# Changing a minibinder against a hemerythrin-like domain-containing protein

The target, a hemerythrin-like domain-containing protein from Rhodospirillales: MPMASPQTLSTGVRDIDRGTEGLCYVMGRLFEPGVECRRQLNGHCDRTACTRLAALTKFMDRTFRQQESLMAEAAYPHEDHHRREHWRIIEQLRHMRDANVCADLDRQVVREVVAQWVSEHIPECDRRLGNWALTRRVRDPGR

The starting minibinder: GYRELAEIILELVDDEEEAAEILAALLTREQLREVLEGNRRRGGDPFADRVLERAIRKKIAAAQ

Structure prediction before any mutation:
């Protein structure tokens, strides 16, 4: 069952849309068999420091920082709310790390959390930011 | 696909160590080699080359 496609989540702002596209690819790798991890390499995982979840967290953090830079550049009036949503998502990732969630063994837990982000945060928060940036001419369409 | 993922990571993540960590976690050793070979055939962006080689070294080290 595929997640929403990058096109259905598009804001028209390249900086945002490239991050969203990357997220969709990262999620695809997390839920598909064949991605190497400690379990696949040596048959055992101590469940600490899951490298897949760490990679997701690093990518999300990078993407959020880019959006926050755009919000500051564009004087986005809802910046505080959008930053709070970013903090909430990062806290969910930190909680999964602290609970030793494994992206392979606990796939359904991770899938549920990510599905909520894709269905709620991206269309609500990111699209609003994109529309603001285009309307204020801080970004050109596709740029 | 993993090639598109690699291209996006290399575009969006400008820190070599961070990009390599992400790619090593999400691609297999074979996939990393295929992306590296593709980069070299296209004239070889030096940043991509360094990141992909570092990611491959991380995969080799992790297998020990």
């Amino acid at each position: 069952m595929p997640m929403a496609s990058p096109q259905t989540l598009s804001t028209g702002v390249r900086d945002i849309d490239r991050g969203t596209e990357g997220l969709c690819y990262v999620m695809g790798r997390l839920f598909e068999p064949g991605v190497e991890c400690r379990r696949q390499l040596n048959g055992h995982c101590d469940r600490t420091a899951c490298t897949r979840l760490a990679a997701l967290t690093k990518f999300m953090d990078r993407t959020f920082r880019q959006q926050e830079s755009l919000m500051a550049e564009a004087a986005y009036p809802h910046e505080d709310h959008h930053r709070r949503e970013h903090w909430r998502i990062i806290e969910q990732l930190r909680h999964m790390r602290d609970a030793n969630v494994c992206a392979d063994l606990d796939r359904q837990v991770v899938r549920e959390v990510v599905a909520q982000w894709v269905s709620e945060h991206i269309p609500e928060c990111d699209r609003r930011l994109g529309n603001w940036a285009l309307t204020r001419r801080v970004r050109d369409p596709g740029r | 696909g993993y090639r598109e993922l690699a291209e996006i990571i290399l575009e969006l993540v400008d820190d070599e160590e961070e990009a390599a960590e992400i790619l090593a976690a999400l691609l297999t050793r074979e996939q990393l080699r295929e992306v590296l070979e593709g980069n070299r055939r296209r004239g070889g962006d030096p940043f991509a080359d360094r990141v992909l080689e570092r990611a491959i070294r991380k995969k080799i080290a992790a297998a020990q």

All structures and outcomes described here were predicted by a model, and none was measured by experiment.

1. Think of Val13 to Asp with Leu26 to Trp as a predicted downgrade to binding from the starting design. Binder position 13 stayed against target Arg62, while Trp26 kept the leucine's contacts with target Val26 and Ala55 and also reached Leu30 and Leu56. However, the binder shifted, losing a backbone hydrogen bond to target Arg29 and the salt bridge from its Asp14 to target Arg62. The bulky ring may have displaced it, although the two changes were not separated.

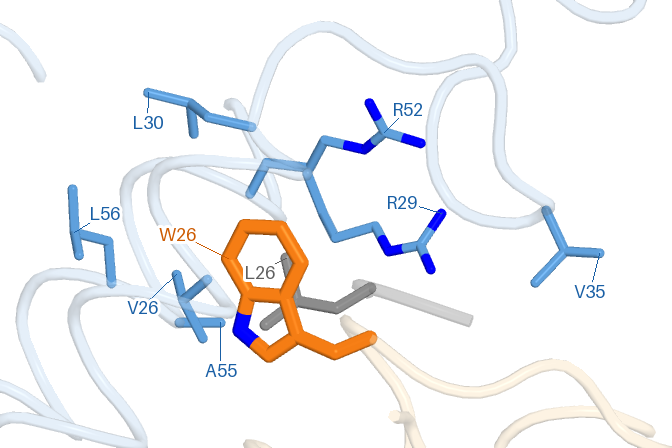
Leu26 to Trp near target Val26, Arg29 and Ala55, with the old side chain gray, the new one orange and target residues blue. Dashes in these pictures mark polar contacts in a single prediction; the text goes by what most predictions agree on, which may be fewer bonds.

2. On a quick assessment, Glu18 to Tyr seemed to hurt predicted binding badly. The glutamate had formed a salt bridge with target Arg62, and the variant could not be placed reliably. A neutral ring was probably a poor substitute for a carboxylate beside this positive patch.

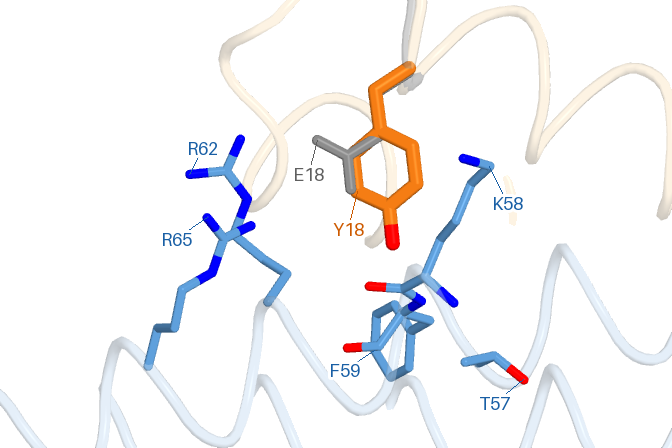
Glu18 to Tyr, laid onto the earlier pose beside target Lys58, Arg62 and Arg65.

3. In terms of predicted binding, Ala25 to Asp was a setback from the best design so far. Both side chains rested on target Thr51, and binder Ile8 gained a contact with target Phe59. The contacts did not explain the loss, though partly burying an unpaired charge may have been costly.

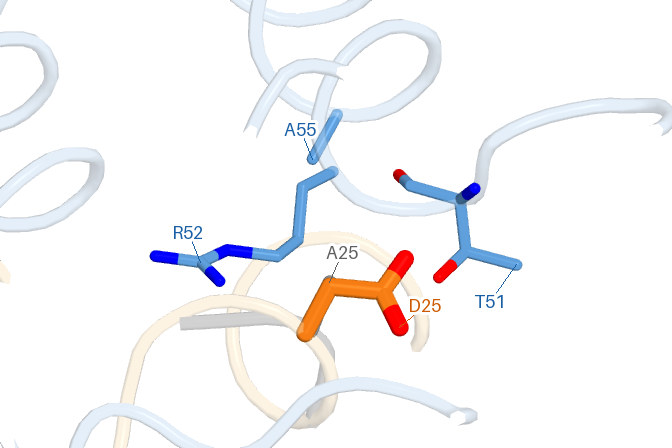
Ala25 to Asp beside target Thr51, Arg52 and Ala55.

4. Think of Leu12 to Glu with Leu26 to Asn as a large downgrade to modelled binding. Binder Leu12 had lain against target Arg18 and Phe59, and binder Leu26 against target Val26 and Ala55. With both made polar, no dependable binding arrangement emerged, suggesting that at least one of these nonpolar contacts mattered.

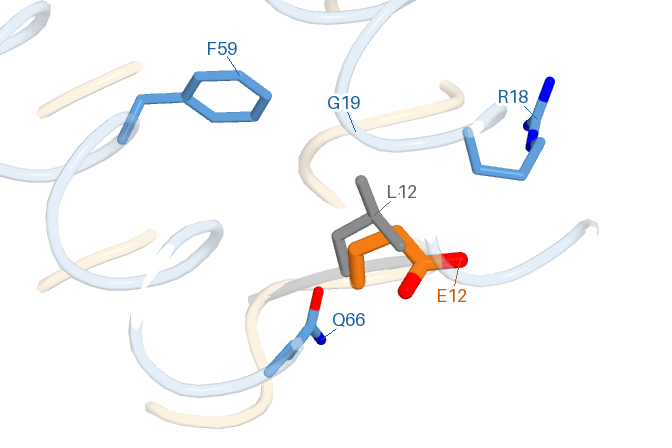
Leu12 to Glu, overlaid on the earlier pose near target Arg18, Phe59 and Gln66.

5. At first glance, Leu12 to Gln with Glu18 to Arg appeared very harmful to predicted binding. The model could not settle on a placement. The pair removed a hydrophobic partner of target Phe59 and put a positive charge where an acid had paired with target Arg62. Either could have contributed.

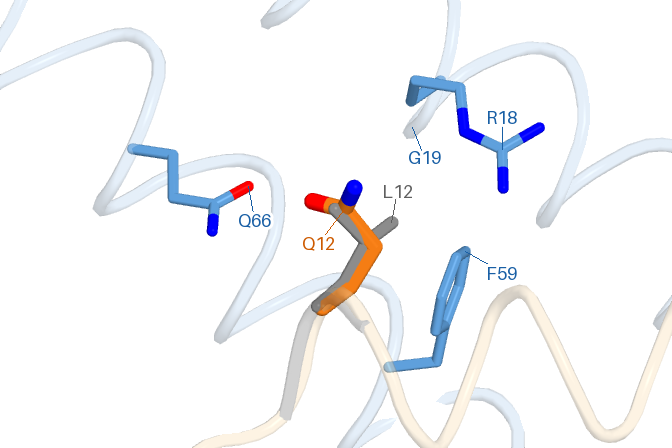
Leu12 to Gln, laid onto the earlier pose near target Arg18, Gly19 and Phe59.

6. For computed binding, Ala25 to Ser fell short of the best design so far. The serine exchanged alanine's packing on target Thr51 for a hydrogen bond to that residue's backbone. A hydroxyl must give up water to enter an interface, and the new bond perhaps failed to repay that cost.

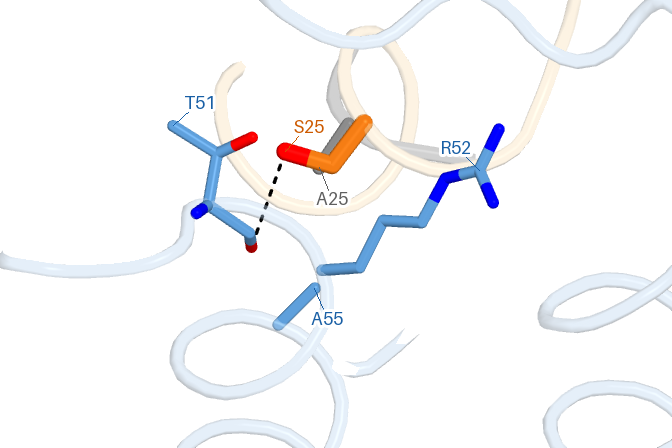
Ala25 to Ser beside target Thr51, Arg52 and Ala55.

7. Regard Ile8 to Tyr as a downgrade to expected binding. The isoleucine had nestled against target Arg18, Glu21, Gly22 and Tyr25. The tyrosine kept only the first of these, reaching instead to target Gly19 and Phe59 and hydrogen bonding to Gln66. Neighboring contacts also rearranged, with binder Leu5 leaving target Arg29 and binder Leu12 leaving target Arg18. The new contacts apparently did not make up for the original fit.

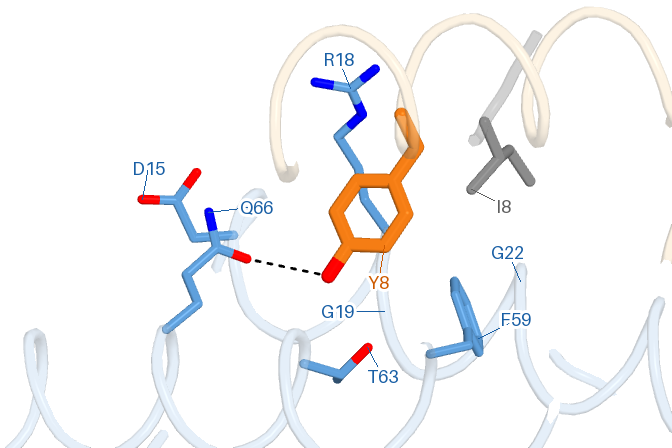
Ile8 to Tyr among target Arg18, Gly19, Phe59 and Gln66.

8. In brief, Leu5 to Gln seemed to weaken predicted binding severely. The leucine had covered target Tyr25, Val26 and Arg29, and without it the binder's position became uncertain. Because this step made a single change, it pointed to Leu5 as a hydrophobic anchor that a polar amide could not replace.

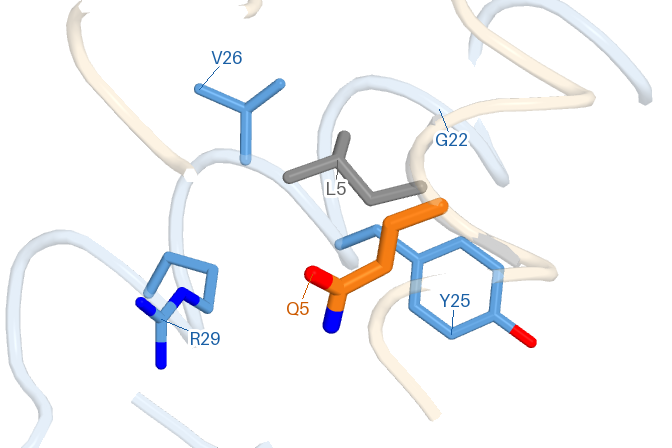
Leu5 to Gln near target Tyr25, Val26 and Arg29.

9. In terms of modelled binding, Ala25 to Tyr fell far behind the best design so far. The alanine had sat against target Thr51, whereas the tyrosine variant gave no trustworthy complex. Together with the aspartate and serine results, this suggested a tight site suited to a small, nonpolar side chain.

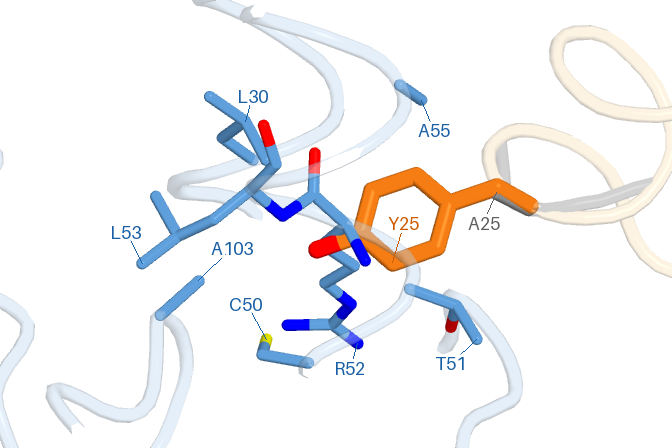
Ala25 to Tyr, overlaid on the earlier pose near target Thr51, Arg52 and Ala55.

10. Think of Asp14 to His as a predicted downgrade to binding. From the loop after the binder's first helix, the aspartate had formed a salt bridge with target Arg62. The mostly neutral histidine made no lasting target contact, so the missing charge pair was the likely cause.

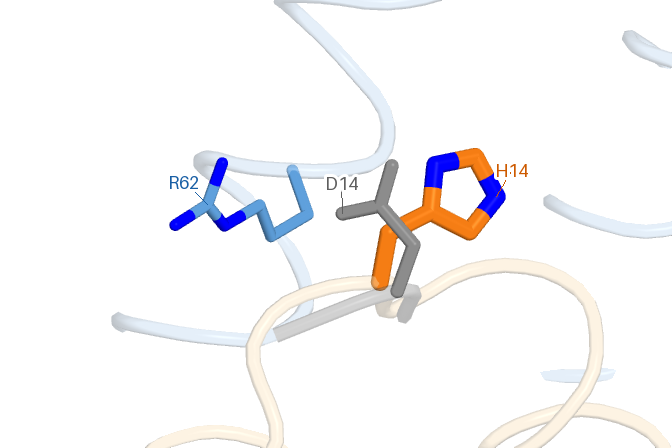
Asp14 to His beside target Arg62.

11. On a quick reading, Ile22 to Tyr appeared to hurt computed binding. The isoleucine, in the binder's second helix, had fitted against target Ala55, Lys58 and Phe59. The variant docked differently, with the tyrosine on target Thr51, perhaps because the ring was too large for the original site.

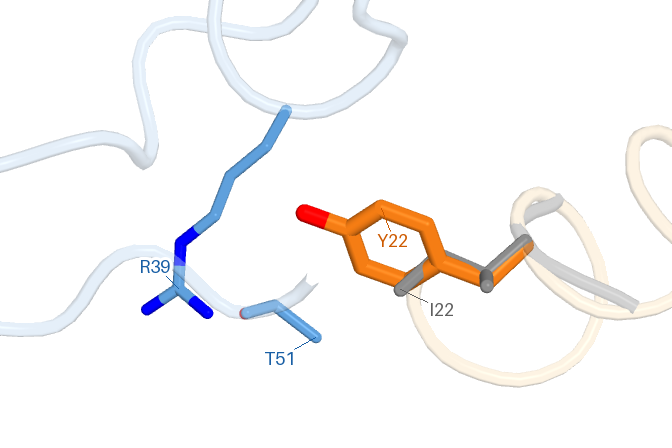
Ile22 to Tyr near target Arg39 and Thr51, with the old binder laid onto the new pose.

12. In terms of predicted binding, Glu4 to Lys was an improvement over the best design so far, until then still the starting sequence, and it was carried forward. Both side chains lay against target Tyr25, so the contacts did not explain the gain. Lysine's longer hydrocarbon stem and positive tip may have suited the aromatic ring.

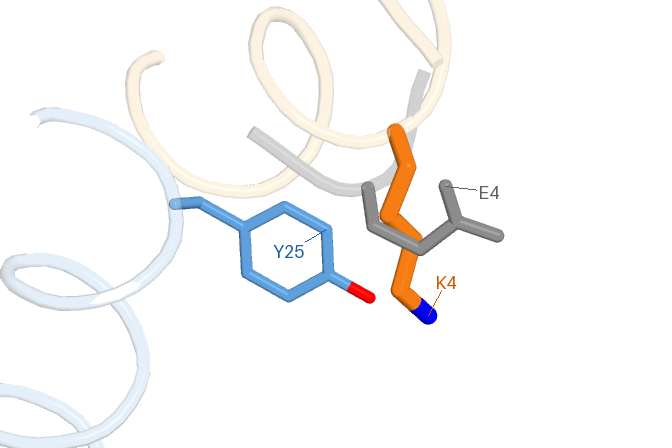
Glu4 to Lys beside target Tyr25.

13. Consider Leu26 to Tyr a downgrade to modelled binding. In the Lys4 design, the leucine touched target Val26, Arg29 and Leu30, and its backbone hydrogen bonded to that arginine. The tyrosine kept all of this, adding contact with target Ala55 and hydrogen bonds to the backbone of target Arg52 and Leu56. These gains left the loss unexplained, though crowding or burial of the hydroxyl may have outweighed them.

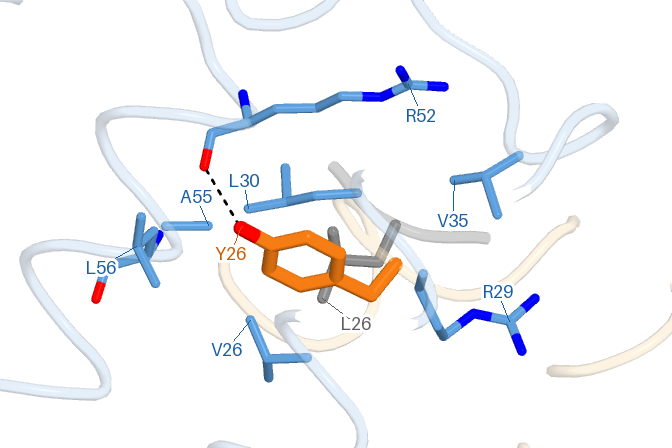
Leu26 to Tyr among target Val26, Arg29, Arg52 and Leu56.

14. In short, Val13 to Asp with Thr28 to Gln seemed to hurt predicted binding. Binder Gln28 hydrogen bonded to the backbone of target Gly34, whereas the threonine had only grazed target Arg29. Binder Asp13, like the valine, leaned on target Arg62 without forming a salt bridge. Both steps containing Asp13 fared worse, which cast suspicion on it, but neither isolated it.

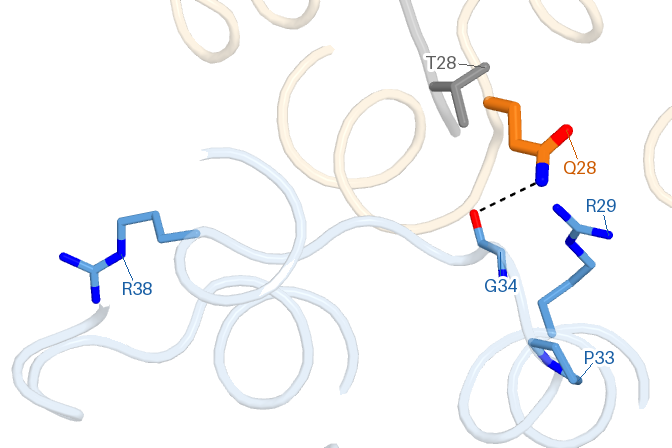
Thr28 to Gln near target Arg29, Pro33 and Gly34.

15. For expected binding, Glu18 to Asp improved on the best design so far and was kept. In the Lys4 design, the glutamate had paired with target Arg65. The shorter aspartate rested against target Lys58 and formed salt bridges with both Lys58 and Arg62, which suggested a better placed charge. Binder Lys59 also lost its close approach to target Arg38, possibly easing repulsion.

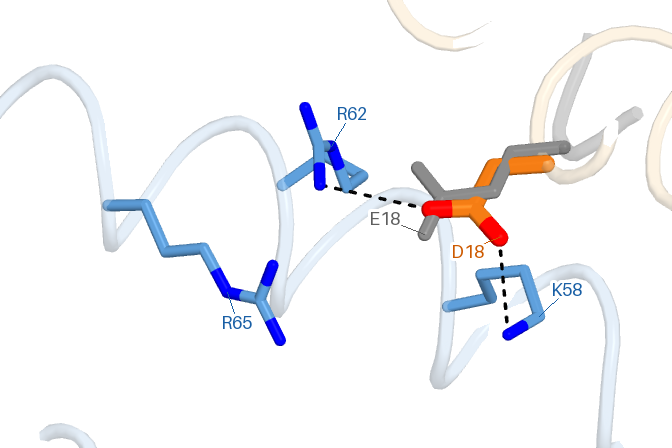
Glu18 to Asp beside target Lys58, Arg62 and Arg65.

16. Think of Tyr2 to Lys with Asp18 to Phe as a severe downgrade to predicted binding. No reliable placement was found. Binder Tyr2 had merely brushed target Arg29, while binder Asp18 had bridged target Lys58 and Arg62. Losing the acid was the likelier cause, given step 2, although the lysine could have contributed.

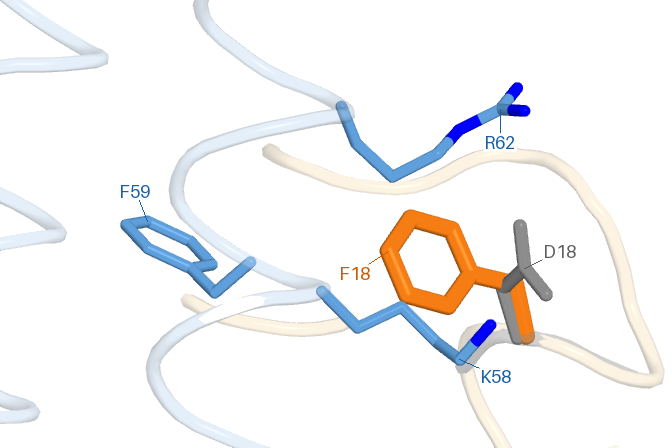
Asp18 to Phe, laid onto the earlier pose near target Lys58, Phe59 and Arg62.

17. On a quick assessment, Gln31 to Glu with Asp49 to Glu seemed to help predicted binding, and both were kept. In the binder's third helix, Glu31 turned the glutamine's hydrogen bond with target Arg29 into a salt bridge. Binder position 49 had no persistent target contact before or after. The new charge pair was a plausible explanation, but neither change was tried alone.

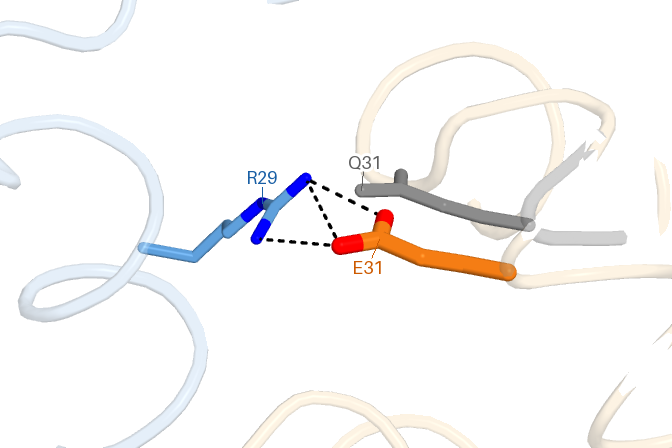
Gln31 to Glu beside target Arg29.

The best design overall carried Glu4 to Lys, Glu18 to Asp, Gln31 to Glu and Asp49 to Glu. It was predicted to bind far better than the starting design, and its interface was modelled with confidence.

Its sequence was: GYRKLAEIILELVDDEEDAAEILAALLTREELREVLEGNRRRGGDPFAERVLERAIRKKIAAAQ

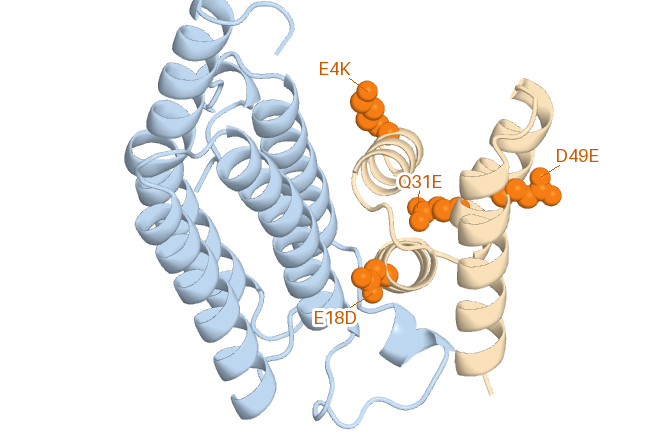
The whole final complex, with the target pale blue, the binder pale orange and side chains that differ from the start as orange spheres.

The predictions favored a binder with an aliphatic core. On the first helix, Leu5 covered target Tyr25, Val26 and Arg29, Ile8 met target Glu21 and Tyr25, and Leu12 met target Arg18 and Phe59. On the second, Ile22 lay against target Ala55, Lys58 and Phe59, a small Ala25 against target Thr51, and Leu26 against target Val26.

Around that core, they favored acids facing the target's basic residues: binder Asp14 with target Arg62, binder Asp18 with target Lys58 and Arg62, and probably binder Glu31 with target Arg29. Binder Glu11 and Glu21 also formed salt bridges but were never varied. At binder position 4, beside target Tyr25, lysine was preferred to glutamate.

The predictions argued against removing the acids at binder positions 14 and 18, and against putting aromatic or polar side chains in the core, even where these added contacts or hydrogen bonds.